The target is a contact-dependent growth inhibition system immunity protein from an unclassified Nocardioides, or possibly one domain of it.

Target sequence: MEAPALAQLIGGYFHQDWTDEFASVAEAVSAFISNTPDLAPELPAEIKELLRDTSTDAEVESYLDGLGNQYTVREGEGGYRGWLASIAARVRAATSQA

Starting nanobody (VHH), numbered sequentially along the chain: QVQLVESGGGLVQAGGSLRLSCAASGRTYSIFTAGWFRQAPGKEREFVAAIRISGIKTYYADSVKGRFTISRDNAKNTVYLQMNSLKPEDTAVYYCAARLYSSSLSSDEGDYDYWGQGTQVTVSS

Predicted complex (target, then binder):
């Protein structure tokens, strides 16, 4: 599977102790962007492909579990699909400086 | 595949300082945890320090805590070990190690997937 940005974000930042390092999802994503400026811009396209290639939230959750995900979506985030879409938007905004 | 190359070793007087570097290349995005181990002549290789890819969480062996600092520069794919207040007992070959796709900080050398060739540190009294 060729989703290196998503794999690093999920497994490297949203690990079992992620709340010891980050106060929020936004903080974890910001650290990912800052730490991996060459890789982070690829993340929105990887997320878009995943969401296009899956149909249900359970499929997305299963994929993220395979990457080591320990984040549990909260009410109002639109499931894992909505959560990933919001992360993609944040990364796009932060990395599309012209 | 991942390649790790240590540098910065050498001869230093007791009380002195050295900074070791570990440059990673290849599929560096797969490295979620990096660590340092050391092996003195006639002894088993022992854990020194580990750090997550985030750069925030670290773990140290009791024997080096307060004297050694592990850090990383992800833009350069490099992990550092700053060694202060060096003692003759710190004399060893120092190895950099990488753990793929796991952010669990571990002192068990069996949990690390890739290793450097080592760099010699000699602390004279």
């Amino acid at each position: 599977m060729e989703a290196p940005a998503l794999a690093q974000l999920i497994g490297g930042y949203f690990h079992q102790d992620w709340t010891d390092e980050f106060a929020s999802v936004a903080e974890a994503v910001s650290a990912f962007i800052s730490n991996t400026p060459d890789l982070a811009p690829e993340l929105p396209a990887e997320i878009k492909e995943l969401l296009r290639d899956t149909s249900t939230d359970a499929e997305v959750e299963s994929y993220l579990d395979g990457l080591g995900n320990q984040y549990t979506v909260r009410e109002g985030e639109g499931g894992y699909r909505g959560w990933l879409a919001s992360i993609a938007a944040r990364v796009r905004a932060a990395t599309s400086q012209a | 595949q991942v390649q790790l190359v240590e540098s910065g070793g050498g001869l230093v007087q007791a009380g002195g300082s050295l900074r070791l570097s570990c440059a990673a290349s290849g599929r560096t995005y797969s490295i979620f945890t990096a660590g340092w181990f050391r092996q003195a002549p006639g002894k088993e290789r022992e854990f020194v320090a580990a750090i997550r890819i985030s750069g925030i969480k670290t773990y140290y062996a009791d024997s080096v805590k307060g004297r050694f600092t592990i850090s990383r520069d992800n833009a350069k794919n490099t992990v550092y070990l700053q060694m202060n207040s060096l003692k003759p007992e710190d004399t060893a070959v120092y190895y950099c190690a990488a753990r793929l796709y796991s952010s669990s900080l571990s002192s068990d050398e069996g949990d690390y997937d890739y290793w450097g060739q080592g760099t010699q540190v000699t602390v004279s009294s």

All structures and binding outcomes here were predicted by computation, and none was measured.

## Trial 1: S102H+S104R

S102H+S104R was predicted to weaken binding relative to the starting nanobody, the first parent sequence. In CDR3, neither serine nor histidine at 102 held a steady target contact, and both serine and arginine at 104 only grazed the target's Gln16. The binder's framework Asn74 gained a hydrogen bond to the target's Asn35, so the contacts did not explain the decline.

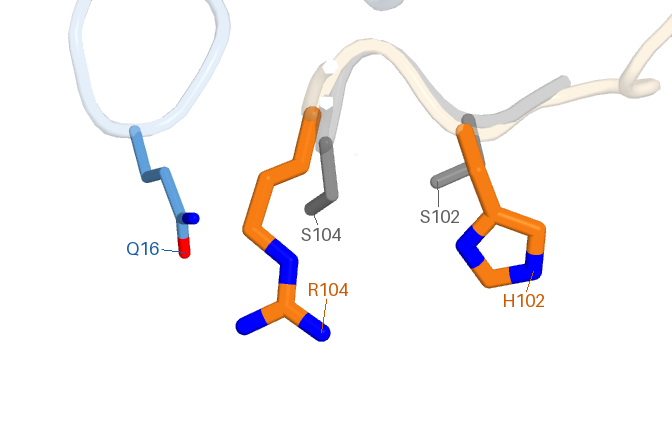
S102H and S104R near the target's Gln16, with old side chains in gray, new ones in orange and target residues in blue. Throughout, dashed lines are the polar contacts of just the one model drawn; the discussion ignores those that don't recur across predictions.

## Trial 2: Y29S+R52H

The computed verdict on Y29S+R52H was greatly reduced binding. In the parent sequence, CDR1 Tyr29 rested on the target's Pro4, while CDR2 Arg52 lay against the target's His15 and Glu21 and formed salt bridges with Asp17 and Glu21. The variant had no reliable pose. Serine lacks the ring, and histidine is shorter than arginine and mostly uncharged, so either could have contributed.

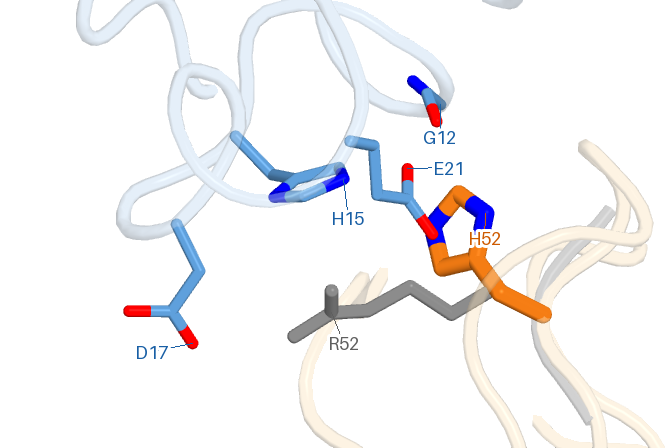
R52H, overlaid on the parent pose, with the target's Gly12, His15, Asp17 and Glu21.

## Trial 3: R52L+I56E

Next to the parent sequence, the R52L+I56E variant was predicted to bind about equally well. In CDR2, Leu52 still touched the target's His15 but gave up both salt bridges. Glu56 merely brushed the target's Glu21, whereas Ile56 had packed against its Phe22. The binder's Lys57 traded a backbone hydrogen bond to the target's Glu21 for a salt bridge with Asp17, perhaps compensating for the missing arginine. The pair was not kept.

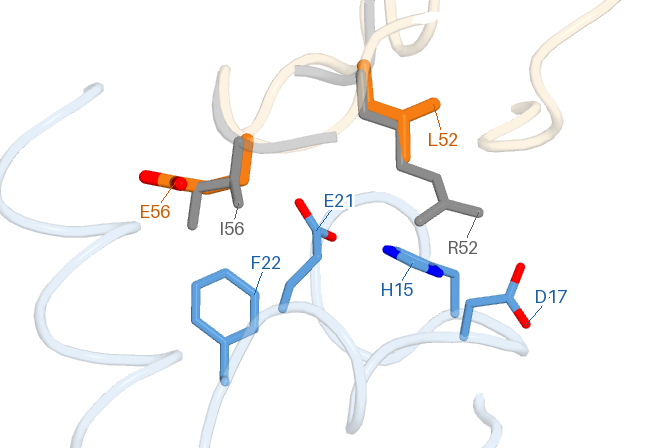
R52L and I56E with the target's His15, Asp17, Glu21 and Phe22.

## Trial 4: F32A+R52L

Relative to the parent sequence, F32A+R52L made the nanobody a far poorer predicted binder, with no dependable pose. CDR1 Phe32 had covered the target's helical Gln8, Gly11 and Gly12. Glycines leave a helix surface open for a hydrophobic side chain, and alanine was probably too small to fill that space. Leu52 had been tolerated in trial 3, which cast suspicion on F32A, although its partner there was different.

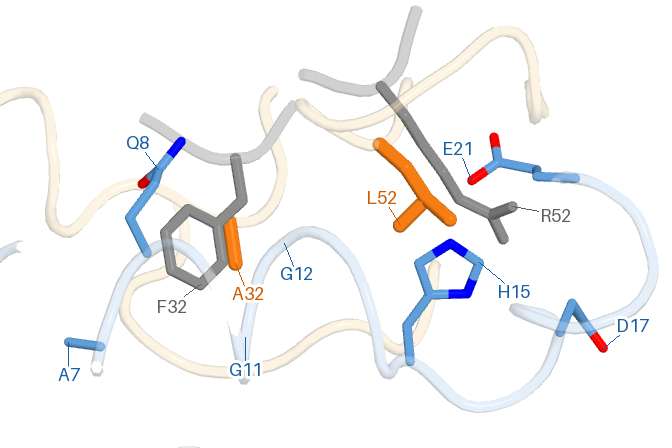
F32A and R52L with the target's Gln8, Gly11, Gly12, His15, Asp17 and Glu21.

## Trial 5: R52H+S54G

For R52H+S54G, the predicted binding outlook was strongly negative. Besides replacing the binder's salt-bridging Arg52, it removed the side chain of CDR2 Ser54, which had touched the target's Tyr13 and hydrogen-bonded to its Glu21. No convincing pose emerged, possibly because two links to the same glutamate were disturbed together.

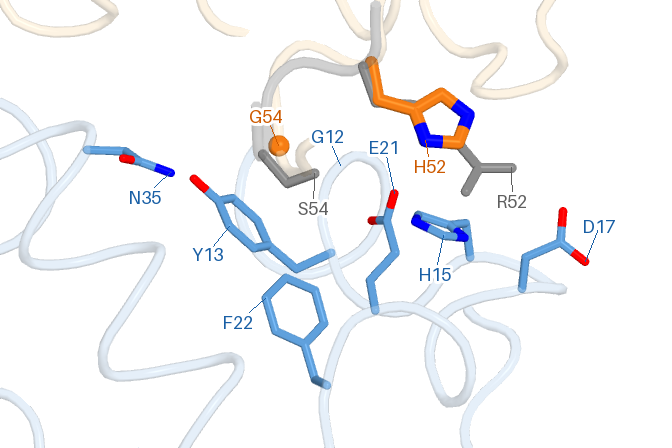
R52H and S54G with the target's Tyr13, His15, Asp17 and Glu21.

## Trial 6: I53Y+I56R

I53Y+I56R sharply weakened predicted binding. CDR2 Ile53 had sat against the target's Gln8 and Gly12, and Ile56 against its Phe22. The variant could not be placed with confidence. Tyrosine may have crowded the helix, or arginine may have suited the aromatic neighbor less well than isoleucine did.

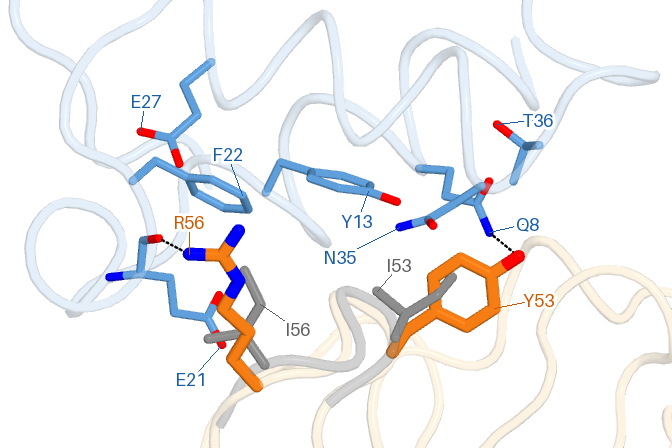
I53Y and I56R with the target's Gln8, Tyr13, Glu21 and Phe22.

## Trial 7: R52K+S54P

The modelled verdict on R52K+S54P was much weaker binding, and the pose was uncertain. Lysine kept the binder's positive charge at 52 but lacked arginine's broad hydrogen-bonding group. Proline at 54 removed the hydroxyl available to the target's Glu21 and would also restrict the CDR2 backbone. Their effects could not be separated.

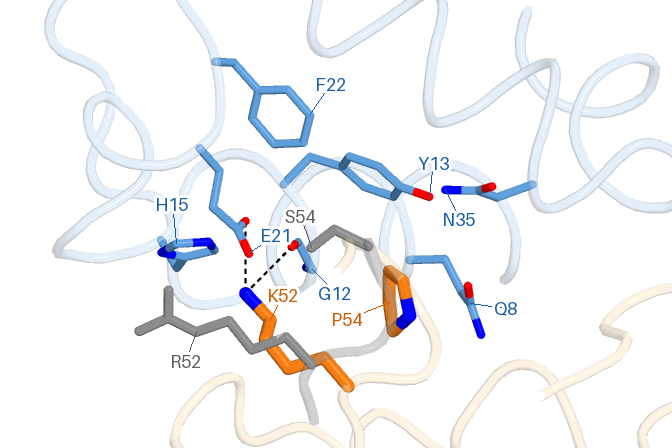
R52K and S54P with the target's Tyr13, His15, Glu21 and Phe22.

## Trial 8: F32R+K57Y

Compared with the parent sequence, F32R+K57Y was expected to bind far worse, and it gave no trustworthy pose. Arginine put a charge at the binder position that had covered the target's Gly11 and Gly12, plausibly a poor match for that uncharged patch. CDR2 Lys57 had bonded to the target's Glu21 through its backbone, so the cost of tyrosine there was harder to judge.

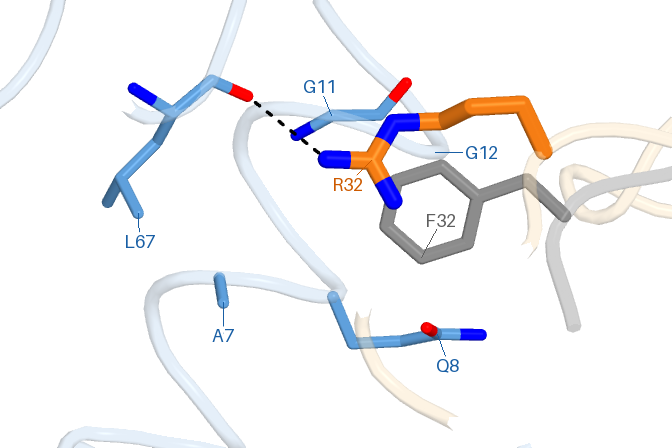
F32R with the target's Ala7, Gln8, Gly11, Gly12 and Leu67.

## Trial 9: F32M+S54L

F32M+S54L made the nanobody a poorer predicted binder than the parent sequence. Methionine kept binder position 32 hydrophobic, though more flexible, while leucine at 54 added bulk and could not reproduce serine's hydrogen bond to the target's Glu21. The pose was again unreliable, although the decline was smaller than with the earlier pairs involving position 32.

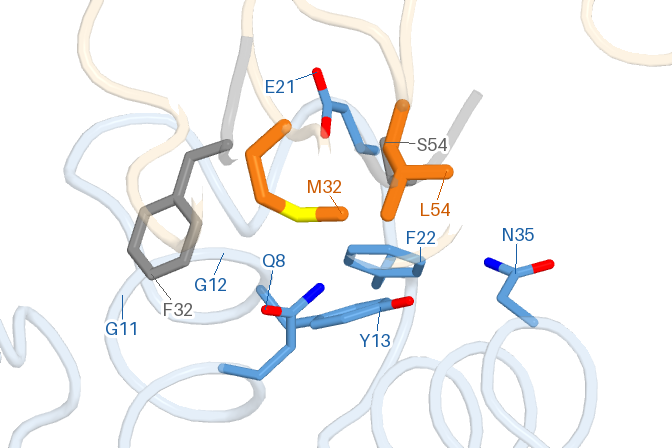
F32M and S54L with the target's Gln8, Gly11, Gly12, Tyr13 and Glu21.

## Trial 10: Y29F+I53V

The predicted binding outlook for Y29F+I53V was positive. The binder's Phe29 stayed on the target's Pro4 and added a backbone hydrogen bond to Gln8, while the binder's Val53 preserved the contacts with the target's Gln8 and Gly12. Each substitution trimmed a side chain, which may have let the loops settle more comfortably against the helix. This variant became the parent sequence.

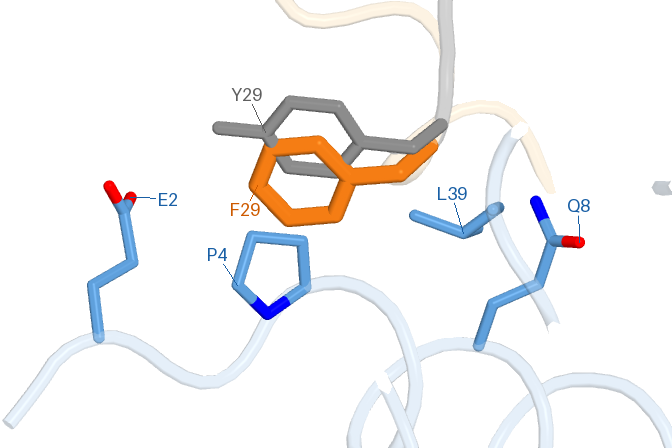
Y29F with the target's Glu2, Pro4, Gln8 and Leu39.

## Trial 11: F32T+S54V

F32T+S54V was predicted to weaken binding severely, leaving no credible pose. In the new parent, the binder's Ser54 touched the target's Tyr13 and Phe22, hydrogen-bonded to Glu21 and made a backbone hydrogen bond to Asn35. Valine had no hydroxyl to offer that glutamate, and threonine at binder position 32 was probably too small and polar to cover the target's glycines.

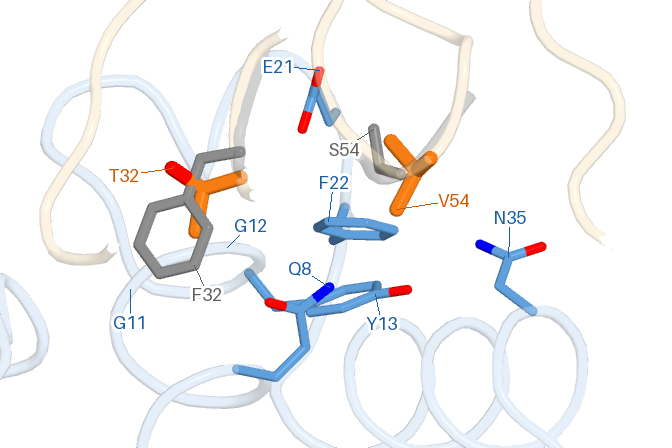
F32T and S54V with the target's Gly11, Gly12, Tyr13, Glu21, Phe22 and Asn35.

## Trial 12: F32L+R99I

The computed verdict on F32L+R99I was improved binding. The binder's Leu32 covered the target's Gln8, Gly11 and Gly12 as phenylalanine had, so an aromatic ring was not required. CDR3 position 99 had no steady target contact before or after, though an indirect effect remained possible.

The pose shifted. The binder's Phe29 gained packing against the target's Gln8 and Leu39, and Ser30 took over from it in making a backbone hydrogen bond to Gln8. The binder's Arg27 lost a salt bridge with the target's Glu2, and Ser54 left the target's Tyr13. Both substitutions entered the parent sequence.

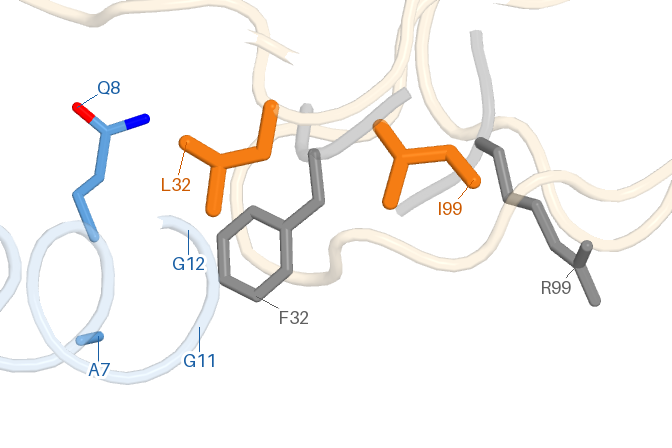
F32L and R99I with the target's Ala7, Gln8, Gly11 and Gly12.

## Trial 13: F29Y+S54T

Next to the parent sequence, the F29Y+S54T variant was predicted to bind much worse. In a shifted pose, the binder's Tyr29 kept the target's Pro4 and made a backbone hydrogen bond to Gln8, but no longer packed against Gln8 or Leu39. The binder's Ser30 lost hydrogen bonds to the target's Gln8 and Asn35, and Val53 left the target's Tyr13.

The binder's Thr54 retained the hydrogen bond to the target's Glu21 and added contacts with Tyr13, Phe22 and Asn35, while Ile56 also reached Phe22. The CDR1 losses may have outweighed these CDR2 gains.

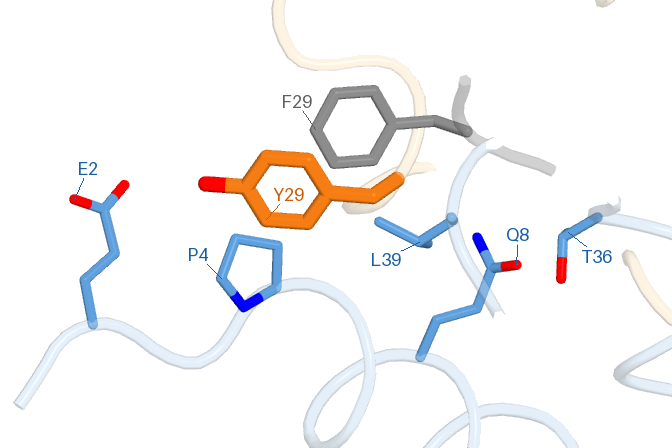
F29Y with the target's Glu2, Pro4, Gln8, Thr36 and Leu39.

## Trial 14: R27E+T28V

Relative to the parent sequence, R27E+T28V produced a far poorer predicted binder with no reliable pose. CDR1 Arg27 had no steady contact in this parent, and Thr28 only skimmed the target's Thr36, Asp38 and Leu39. Those contacts explained little, though the new glutamate might have been repelled by the target's acidic Glu2 or Asp38.

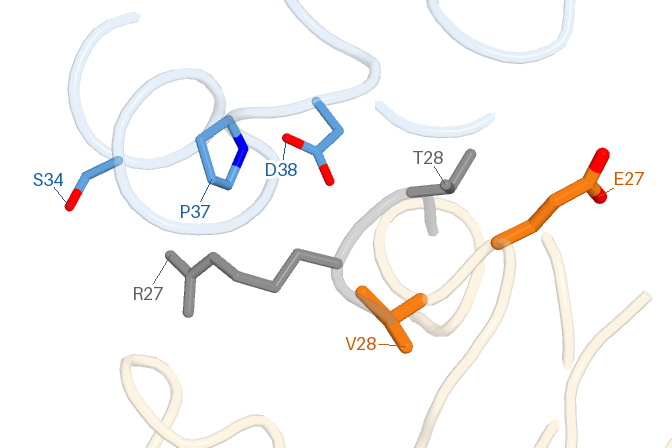
R27E and T28V, overlaid on the parent pose, with the target's Ser34, Pro37 and Asp38.

## Trial 15: L32Y+S103D

For L32Y+S103D, the modelled binding outlook was strongly negative, and no dependable pose was found. CDR3 Ser103 had hydrogen-bonded to the backbone of the target's Gly11 and rested against His15. Aspartate normally cannot donate a hydrogen bond to a backbone carbonyl, and tyrosine at binder position 32 brought a hydroxyl to the glycine patch. Either could have disrupted the fit.

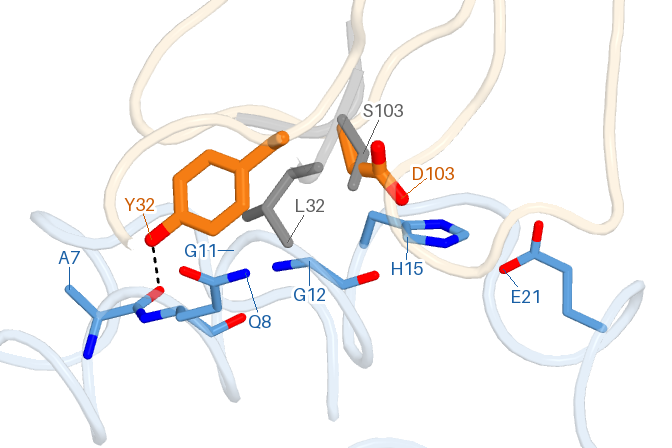
L32Y and S103D with the target's Gln8, Gly11, Gly12 and His15.

## Trial 16: Y101R+S102R

Y101R+S102R greatly weakened predicted binding. CDR3 Tyr101 had packed against the target's Ala7 and Gln8, whereas Arg101 only grazed Gly11, as position 102 did both before and after. The binder's Ser103 gained contact with the target's Gly12, but Phe29, Ser54 and Lys57 lost packing against the target's Leu39, Glu21 and Asp20, respectively. Exchanging a well-seated ring for adjacent positive charges probably loosened the interface.

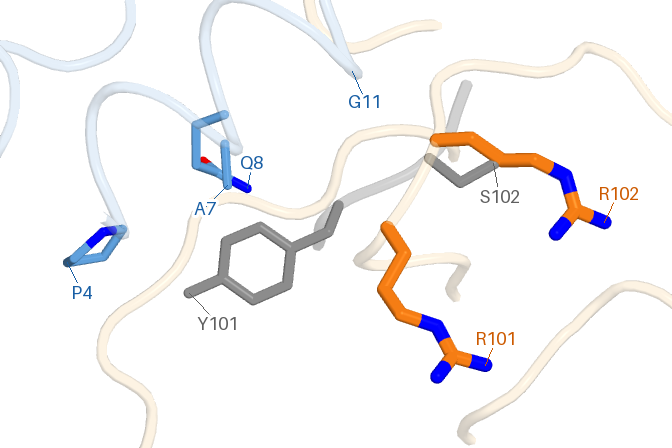
Y101R and S102R with the target's Pro4, Ala7, Gln8 and Gly11.

## Trial 17: S30L+V53I

The predicted verdict on S30L+V53I was greatly reduced binding. CDR1 Ser30 had hydrogen-bonded to the target's Gln8, Asn35 and Thr36, but Leu30 held no steady contact. The pose shifted, with the binder's Ile53 meeting the target's Gln8 and Gly12 instead of Tyr13, and Phe29 leaving the target's Leu39. The binder's Arg27 and Ser54 gained contacts, apparently without compensating. Isoleucine at 53 had been accommodated in the starting design, so the lost serine was the likelier cause, though unproven.

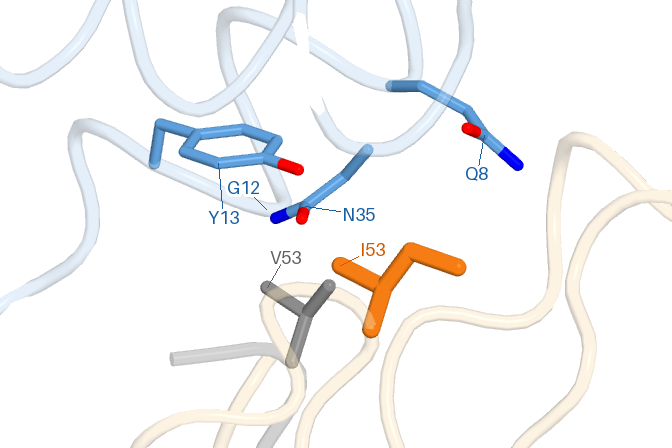
V53I with the target's Gln8, Gly12, Tyr13 and Asn35.

## Trial 18: L32E+R52T

Compared with the parent sequence, L32E+R52T was expected to bind far worse and could not be placed confidently. Glutamate put a charge where the binder's Leu32 had covered the target's glycines, and threonine could not replace the salt bridges from the binder's Arg52 to the target's Asp17 and Glu21. Both also made the binder more negative opposite an acidic surface, which probably hurt.

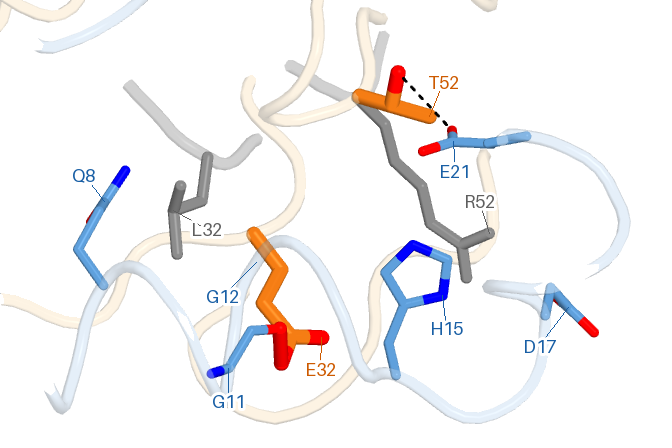
L32E and R52T with the target's Gly11, Gly12, His15, Asp17 and Glu21.

## Trial 19: S54T+K57T

Relative to the parent sequence, S54T+K57T made the nanobody a better predicted binder. The binder's Thr54 kept serine's hydrogen bond to the target's Glu21, added packing against Tyr13 and Phe22, and made a backbone hydrogen bond to Asn35. The binder's Thr57 gave up lysine's salt bridge with the target's Asp20 but hydrogen-bonded to Glu21 through both backbone and side chain.

As the pose shifted, the binder's Arg27 regained the target's Glu2 and Ile56 regained Phe22. The binder's Phe29 lost packing against the target's Gln8 and Leu39 but took back the backbone hydrogen bond to Gln8 from Ser30. Thr54 had made the same contacts in trial 13, so the opposite outcomes suggested that its partner substitution mattered. Both threonines were kept.

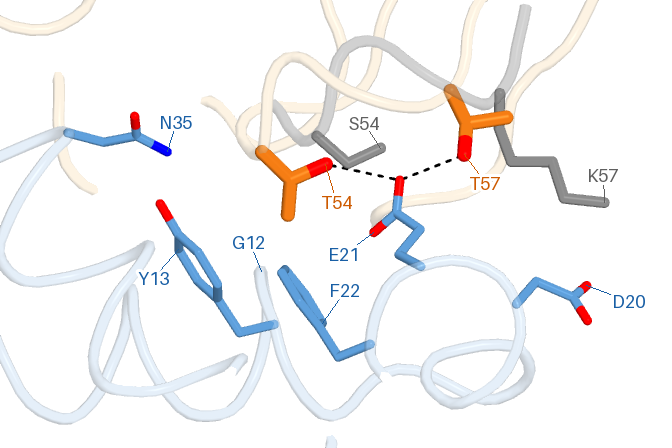
S54T and K57T with the target's Tyr13, Asp20, Glu21, Phe22 and Asn35.

## The final design

The best design overall carried Y29F+F32L+I53V+S54T+K57T+R99I. It had a confidently modelled interface and was predicted to bind far better than the starting nanobody.

Final sequence: QVQLVESGGGLVQAGGSLRLSCAASGRTFSILTAGWFRQAPGKEREFVAAIRVTGITTYYADSVKGRFTISRDNAKNTVYLQMNSLKPEDTAVYYCAAILYSSSLSSDEGDYDYWGQGTQVTVSS

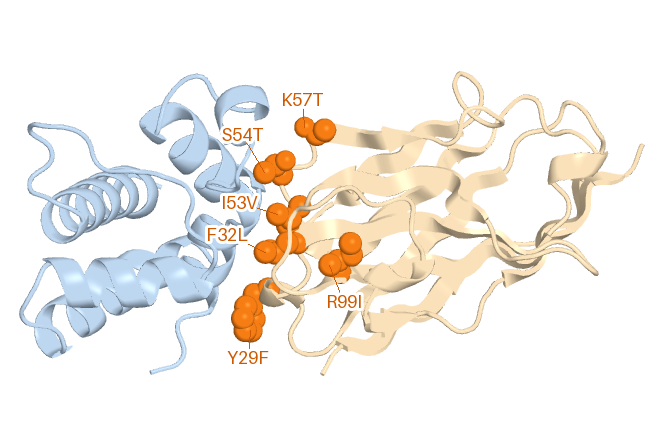
The final complex, with the target in pale blue, the binder in pale orange and side chains that differ from the start as orange spheres.

## What the target wants

Substitutions always came in pairs, so preferences at single positions remained inferences. Along the target's helix, the predictions favored hydrophobic binder side chains of suitable size: phenylalanine at 29 on the target's Pro4, leucine at 32 over its Gln8, Gly11 and Gly12, and valine at 53 beside its Gly12. Every pair that put a small, polar or charged residue at 32 fared much worse.

Around the target's Glu21, the predictions favored hydrogen-bond donors. The binder's Arg52 bridged the target's Asp17 and Glu21, although leucine was tolerated once when Lys57 supplied a salt bridge. Binder position 54 did best with serine or threonine, the latter paired with Thr57, and every variant lacking a hydroxyl at 54 declined. The binder's Ile56 supplied hydrophobic contact with the target's Phe22.

At the edges, the predictions favored keeping the binder's Arg27 for the target's Glu2 and Ser103 for its Gly11 backbone, along with the binder's Ser30 and Tyr101. They argued against adding bulky, basic residues to CDR3, introducing acidic residues at binder positions 27, 32 or 103, and crowding position 53 with a large ring.